# Minibinder mutations against the sulfur carrier protein ThiS

The target is ThiS from Eubacteriales, a small protein that carries sulfur in thiamine biosynthesis. The site spans exposed strands and neighboring loops, mixing acidic side chains with hydrophobic patches.

Target sequence: MKINGVQKTYADNISVSELLKQEGYLREQVAVELNEEIVSKDAYDTSLLKDSDVVEVVSFMGGGSR

Starting binder, 83 residues: PSEREILEILASDKKIAAKMLRKHKRQLEEHPENANEINAMTGIIADLHSGEPNAIEDALAYFKNHPGVAEQFAKDFREVLAQ

Folding the sequences together gives this model.
């Protein structure tokens, strides 16, 4: 799957939560786009990913957030 | 549209919200000196999709205290709609 423009390989059917953990993101400090749609935080544990997916993770806490 | 109307659209339309996120990510890459304001805008969008019960009211309060950010947020929204 492509994550922030970088092709990576993960096990089939990992959740968005598991992807964030493996990539080193804190779920409270990011917004996630899956295939051009924002993913609601309450769907992170149930949104399953496949190899064809395109994920963008946008951190908003690393630059001195509000 | 009003600031509230913009926020309501972003809360209900995941594709428009994603386009805003991408626009703000690019702005941060091009203008890292504006990180605080850009991150605040990204955080507002994230909170609209986080189950926070006061996300819209908190964003409106932030805009009242940061009118330059409010102007930029509305400009970014109009540009996303034009795509």
């Amino acid at each position: 799957m492509k994550i922030n423009g970088v092709q990576k390989t993960y096990a089939d059917n990992i959740s968005v939560s598991e992807l964030l953990k493996q990539e080193g993101y804190l779920r409270e400090q990011v917004a996630v786009e899956l295939n051009e749609e924002i993913v609601s935080k309450d769907a992170y544990d149930t949104s399953l990913l496949k190899d064809s997916d395109v994920v963008e993770v946008v951190s908003f806490m690393g630059g001195g957030s509000r | 549209p009003s600031e509230r109307e913009i926020l309501e659209i972003l809360a209900s339309d995941k594709k428009i919200a994603a386009k805003m996120l991408r626009k703000h990510k690019r702005q941060l890459e091009e203008h890292p000196e504006n990180a605080n304001e850009i991150n605040a805008m990204t955080g507002i969008i994230a909170d609209l999709h986080s189950g926070e019960p006061n996300a819209i009211e908190d964003a409106l309060a932030y805009f009242k205290n940061h009118p330059g950010v409010a102007e930029q947020f509305a400009k970014d929204f109009r540009e996303v709609l034009a795509q």

The binder meets this site with helix 2, helix 3 and the loop that follows. All structures and binding effects described here are inferred by computation, not observed in experiments. Each mutant is compared with the parent, meaning the best design up to that point.

## L28K

The modelled interaction gets stronger. Leu28, on binder helix 2, has no steady target contact, whereas lysine hydrogen-bonds to the backbone of target Ser59. Its long, flexible side chain probably suits this position by bringing a donor within reach of the strand. This mutant becomes the parent.

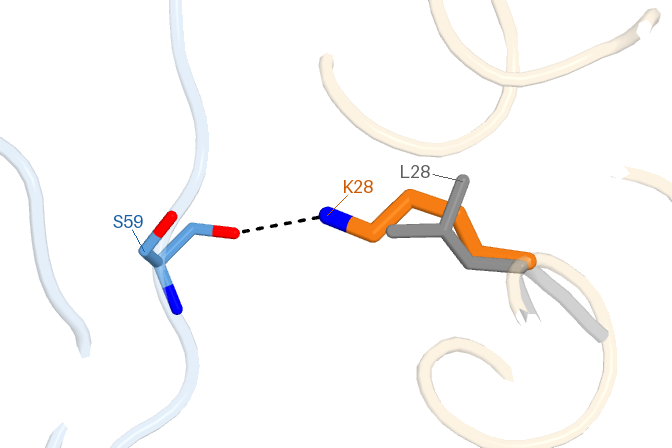
L28K beside target Ser59, with the old side chain gray, the new one orange and target residues blue. Here and below, any dashes link polar atoms that lie close in one sampled model; the discussion ignores those that don't recur across predictions.

## K25R, I44L and D47Y

This mutant brings a large predicted loss, with no reliable binding pose. In the parent, Lys25 on helix 2 hydrogen-bonds to target Asn4, forms a salt bridge with Glu56 and rests against Val58. On helix 3, Ile44 has no steady contact and Asp47 only grazes target Ser65 and Arg66. Disturbing the well-connected lysine is a plausible cause, but the three effects cannot be separated.

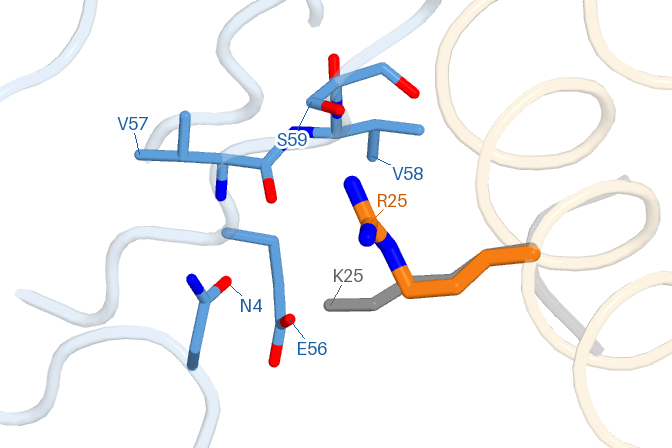
K25R laid onto the parent's pose, near target Asn4, Glu56 and Val58.

## K15N

Predicted affinity is essentially unchanged. Lys15 on helix 2 lies against target Glu37, while asparagine hydrogen-bonds to the backbone of Glu36. One modest contact seems to replace another, and the parent keeps Lys15.

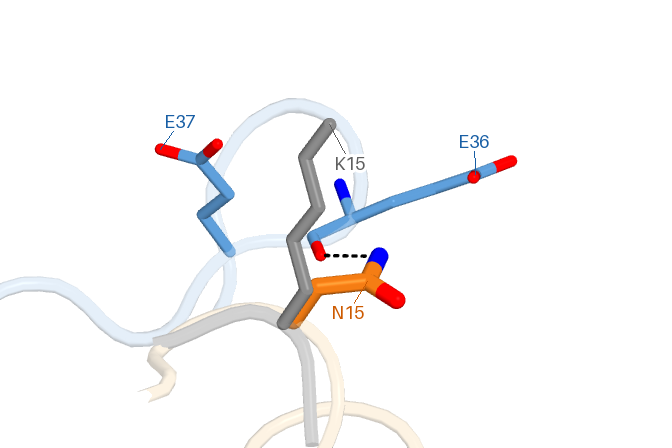
K15N with target Glu36 and Glu37.

## N39D

The modelled interaction holds steady. Like the asparagine it replaces on helix 3, Asp39 sits against target Phe60, and it adds a hydrogen bond to the Met61 backbone. The cost of partly desolvating a charge may offset that bond. Asn39 stays.

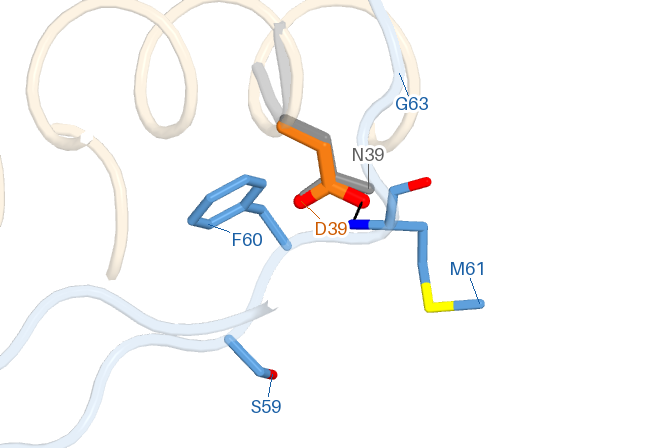
N39D near target Phe60 and Met61.

## K28L, T42I and I45V

Together, these mutations are expected to reduce affinity. On helix 3, Ile42 reaches target Val58 as well as the Phe60 that threonine contacts, and position 45 remains at the fringe of target Ile38. Returning to Leu28 removes the hydrogen bond to the Ser59 backbone. That reversal of an earlier predicted gain is the likeliest cause, and the set is dropped.

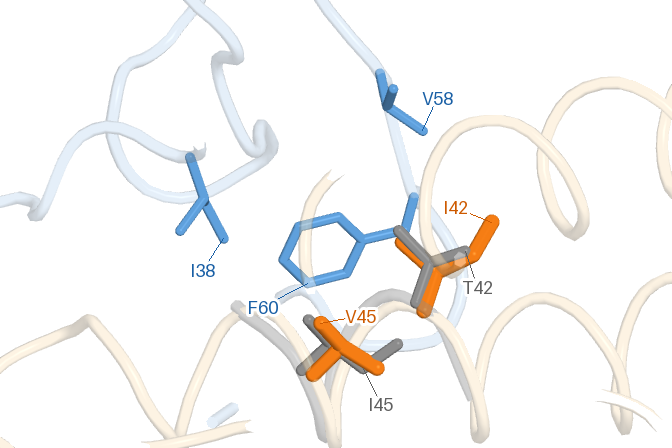
T42I and I45V with target Ile38, Val58 and Phe60.

## K25M, A46M and S50W

The modelled interaction gets much weaker, and no dependable pose emerges. Methionine cannot supply the polar bonds that Lys25 makes to target Asn4 and Glu56. The other mutations add bulk where small residues already touch the target: Ala46 on helix 3 at Phe60, and Ser50 in the loop at Lys41. Lost bonds, crowding or both could be responsible.

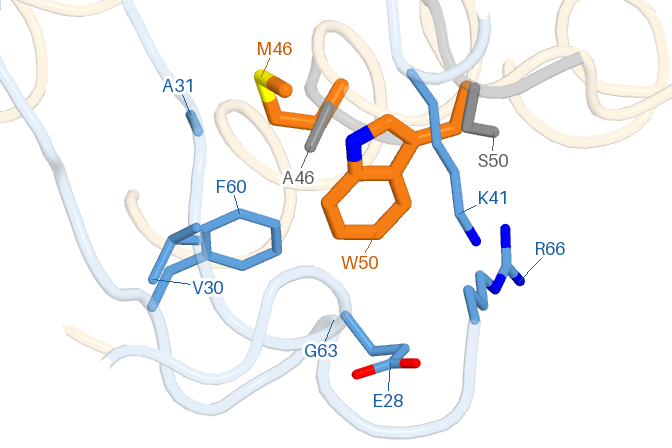
A46M and S50W near target Lys41 and Phe60.

## L21G

This single mutation causes a large predicted loss and leaves the binder without a convincing pose. Leu21 on helix 2 nestles against target Ala31 and Ile38. Glycine removes that hydrophobic packing and also tends to destabilize helices, so both the interface and its support may suffer. The leucine stays.

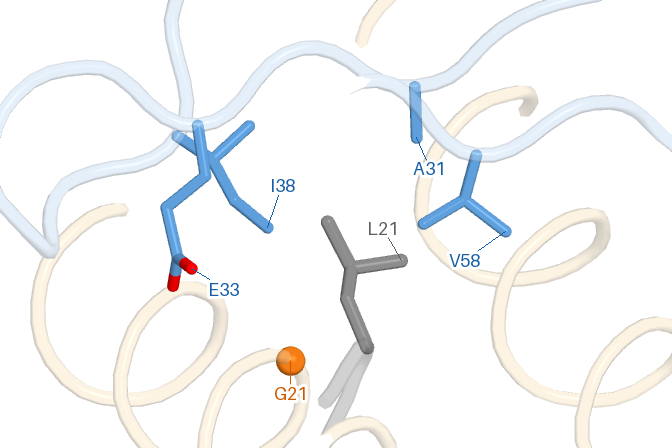
L21G with target Ala31 and Ile38.

## R22K, N39F and I45L

The result is a predicted loss. Lys22 on helix 2 forms a salt bridge with target Glu33, which arginine only brushes in this parent. Phe39 extends the Phe60 contact across target Ser59 to Gly62, while position 45 still just skims Ile38. Meanwhile, binder Leu21 gains target Val58 but loses Ile38. That shift may matter, but the contacts do not clearly explain the result, and the set is discarded.

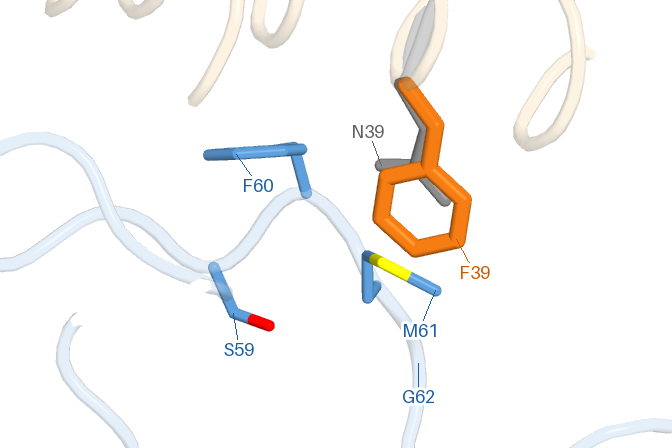
N39F beside target Ser59, Phe60, Met61 and Gly62.

## G51P

Proline here is expected to enhance affinity. Gly51, in the loop after helix 3, has no steady target contact, and Pro51 only lightly meets target Lys41 and Asp42. So little contact hardly explains the result. Proline may instead stiffen the loop, steadying binder His49 and Ser50 against the target. The mutation is carried forward with Lys28.

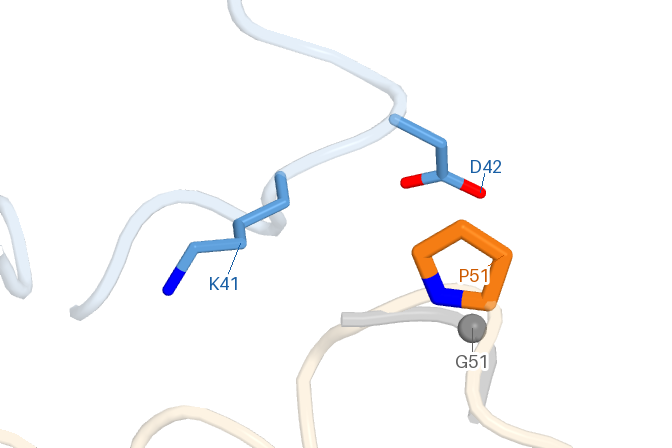
G51P near target Lys41 and Asp42.

## K14F, K25R and K28M

The modelled interaction weakens sharply. On helix 2, Phe14 keeps the lysine's packing against target Glu37 and Ile38 and its backbone hydrogen bond with Ile38. Arg25 still bonds to Asn4 and Glu56 but loses Val58, and Met28 gives up the Ser59 hydrogen bond. A looser hold on this target strand may contribute, as may removing two positive charges near an acidic surface. The parent is unchanged.

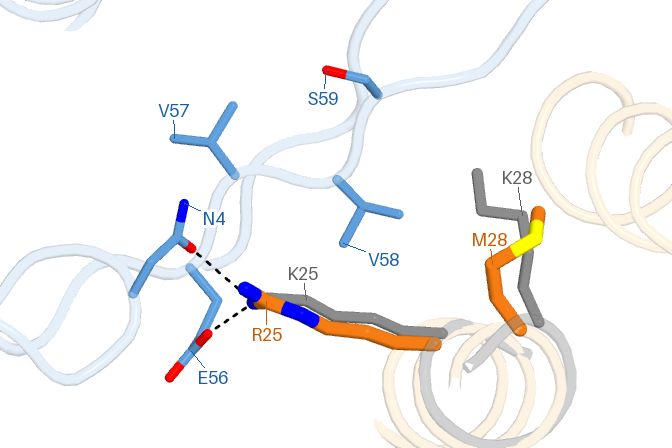
K25R and K28M with target Asn4, Glu56, Val58 and Ser59.

## K15R, T42V and A46S

This combination gives a predicted gain. Arg15 keeps the contact with target Glu37 and adds salt bridges to both Glu36 and Glu37. Val42 replaces threonine's hydroxyl with a methyl group and packs against Val58 as well as Phe60. Ser46 stays on Phe60 while hydrogen-bonding to target Lys41, and binder Asp47 picks up a salt bridge with target Arg66. Each change suits its surroundings, though none can be credited alone. All three enter the parent.

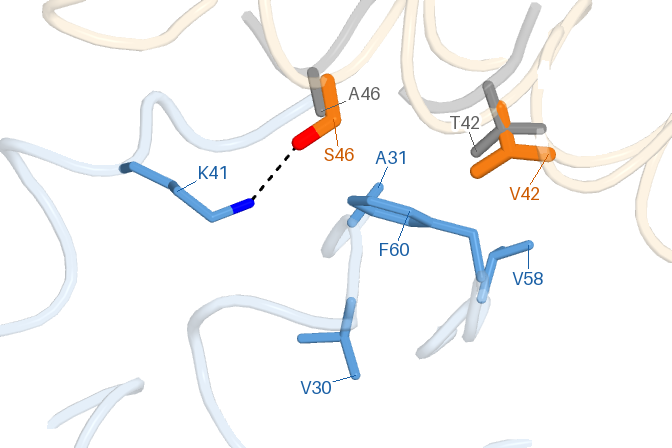
A46S and T42V with target Lys41, Val58 and Phe60.

## K14W, G43V and H49W

Expected affinity falls steeply, and the model finds no credible pose. In the parent, Lys14 and His49 both lie against target Ile38, and their backbones hydrogen-bond to target Ile38 and Lys41, respectively. Gly43 on helix 3 is in slight contact with Phe60 and Arg66. Larger side chains could push the chains apart and break those backbone pairings, although no one mutation can be blamed.

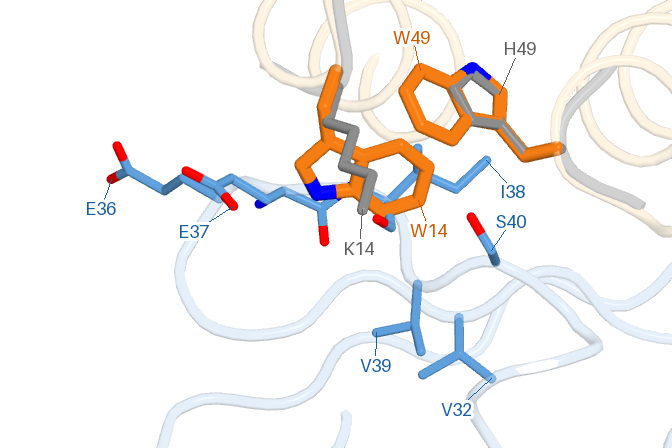
K14W and H49W laid onto the parent's pose, near target Glu37, Ile38 and Ser40.

## V42I

There is no appreciable predicted change. Isoleucine covers the same target Val58 and Phe60 as valine, suggesting that either branched hydrophobic residue fits. The salt bridge from binder Asp47 to target Arg66 disappears at no evident cost. Val42 is retained.

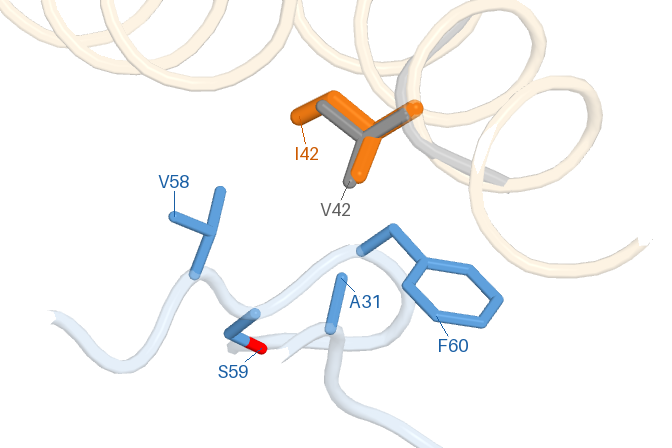
V42I with target Val58 and Phe60.

## R15N

The modelled interaction stays about as strong. Asparagine trades the salt bridges with target Glu36 and Glu37 for a hydrogen bond to the Glu36 backbone, the same bond it makes in K15N. The bridges therefore seem dispensable, perhaps because water competes for these charges. The parent keeps Arg15.

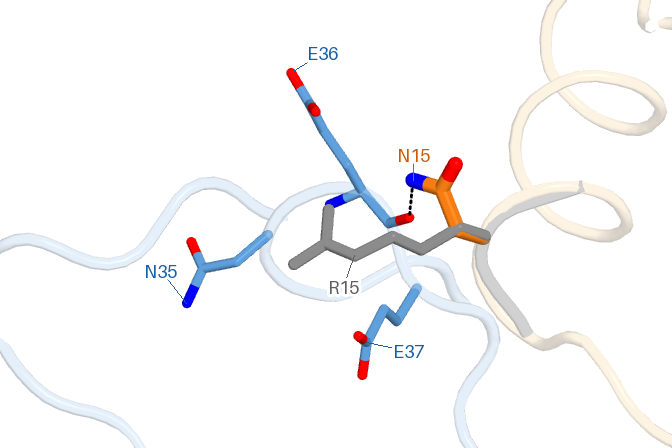
R15N beside target Glu36 and Glu37.

## K25F, A40Q and S46Y

A large predicted loss follows. Phe25 keeps only the Val58 contact, giving up bonds to target Asn4, Glu56 and the Val57 backbone. On helix 3, position 40 exchanges a faint contact with target Arg66 for faint ones with Gly62 and Gly63. Tyr46 loses the hydrogen bond to Lys41 but packs widely, against target Val30, Ala31, Lys41, Tyr44 and Phe60, and hydrogen-bonds to Tyr44 and the Val30 backbone.

Elsewhere, binder Ala18, Leu21 and Val42 lose target Glu36, Ala31 and Val58, respectively. The tyrosine may wedge the interface open, compounding the loss of the lysine's bonds. The set is not kept.

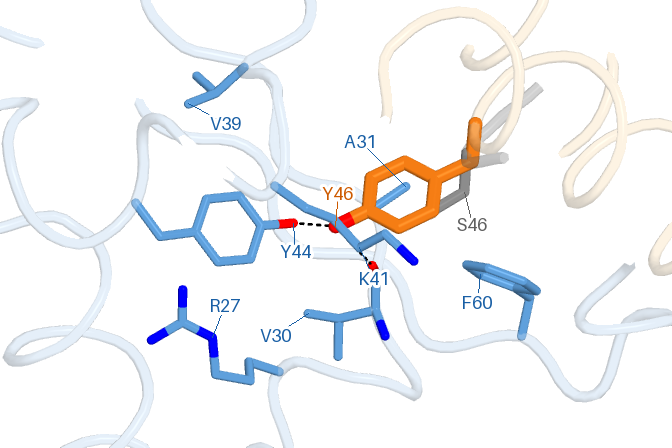
S46Y among target Val30, Ala31, Lys41, Tyr44 and Phe60.

## I45L

On its own, this mutation is neutral for predicted affinity. Both isomers sit at the edge of target Ile38. Binder Leu21 gains a contact with target Val58, while Asp47 loses its bridge to Arg66. This suggests that I45L alone does not explain the predicted loss when it accompanies R22K and N39F. Ile45 stays.

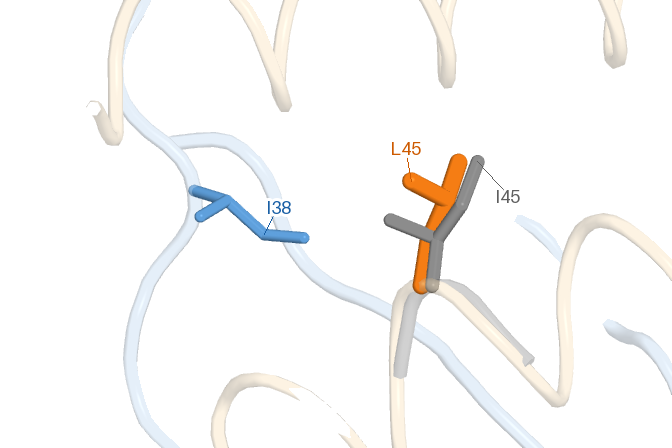
I45L near target Ile38.

## S46A

The modelled interaction is about the same. Alanine keeps the Phe60 contact but cannot hydrogen-bond to target Lys41. Binder Pro51 settles against target Asp42, and the Asp47 bridge to Arg66 lapses again. Small size appears to matter more here than the hydroxyl. The parent keeps Ser46.

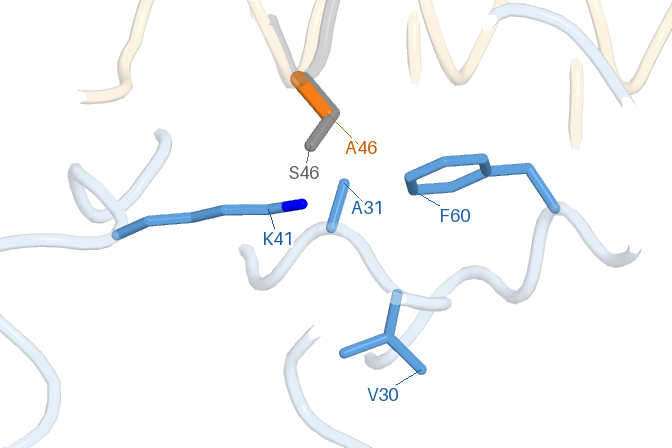
S46A with target Lys41 and Phe60.

## The final design

The best design carries K15R, L28K, T42V, A46S and G51P. It shows a large predicted gain over the starting binder, with a confidently modelled interface.

Final sequence: PSEREILEILASDKRIAAKMLRKHKRQKEEHPENANEINAMVGIISDLHSPEPNAIEDALAYFKNHPGVAEQFAKDFREVLAQ

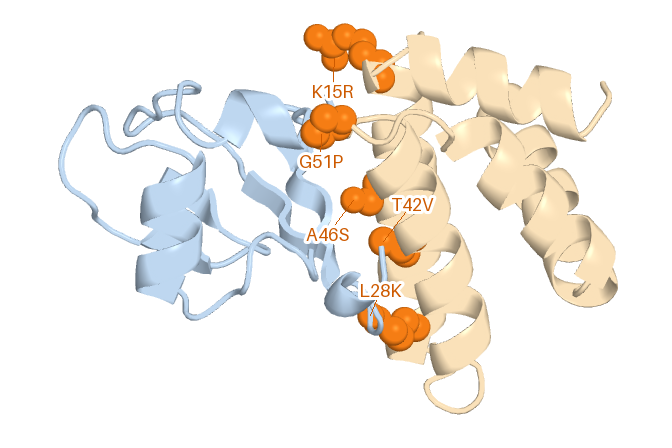
The whole final complex, with the target pale blue, the binder pale orange and side chains that differ from the start as orange spheres.

## What ThiS wants from a binder

The predictions favor a hydrophobic center, with binder Leu21 against target Ala31 and Ile38, and valine or isoleucine at position 42 against Val58 and Phe60. Position 46 appears best kept small, as serine or alanine.

Along helix 2, they favor Lys28 for its bond to the target Ser59 backbone, and Lys25 for its network with Asn4, Glu56, Val57 and Val58. Every mutant replacing Lys25 shows a large predicted loss, even with arginine, though each also carries other mutations. Binder Arg22 adds salt bridges to target Glu33 and Glu56. At the other end of the site, binder Lys14 and His49 pair with the target backbone, and proline is preferred over glycine at nearby position 51.

Positions 15, 39 and 45 tolerate some substitution, and the Asp47 salt bridge seems optional. The models argue against stripping the side chain from Leu21, making positions 25 or 28 nonpolar, and, less certainly, putting bulky residues at 14, 46, 49 or 50. Extra contacts alone do not assure a predicted gain, especially when existing packing is displaced.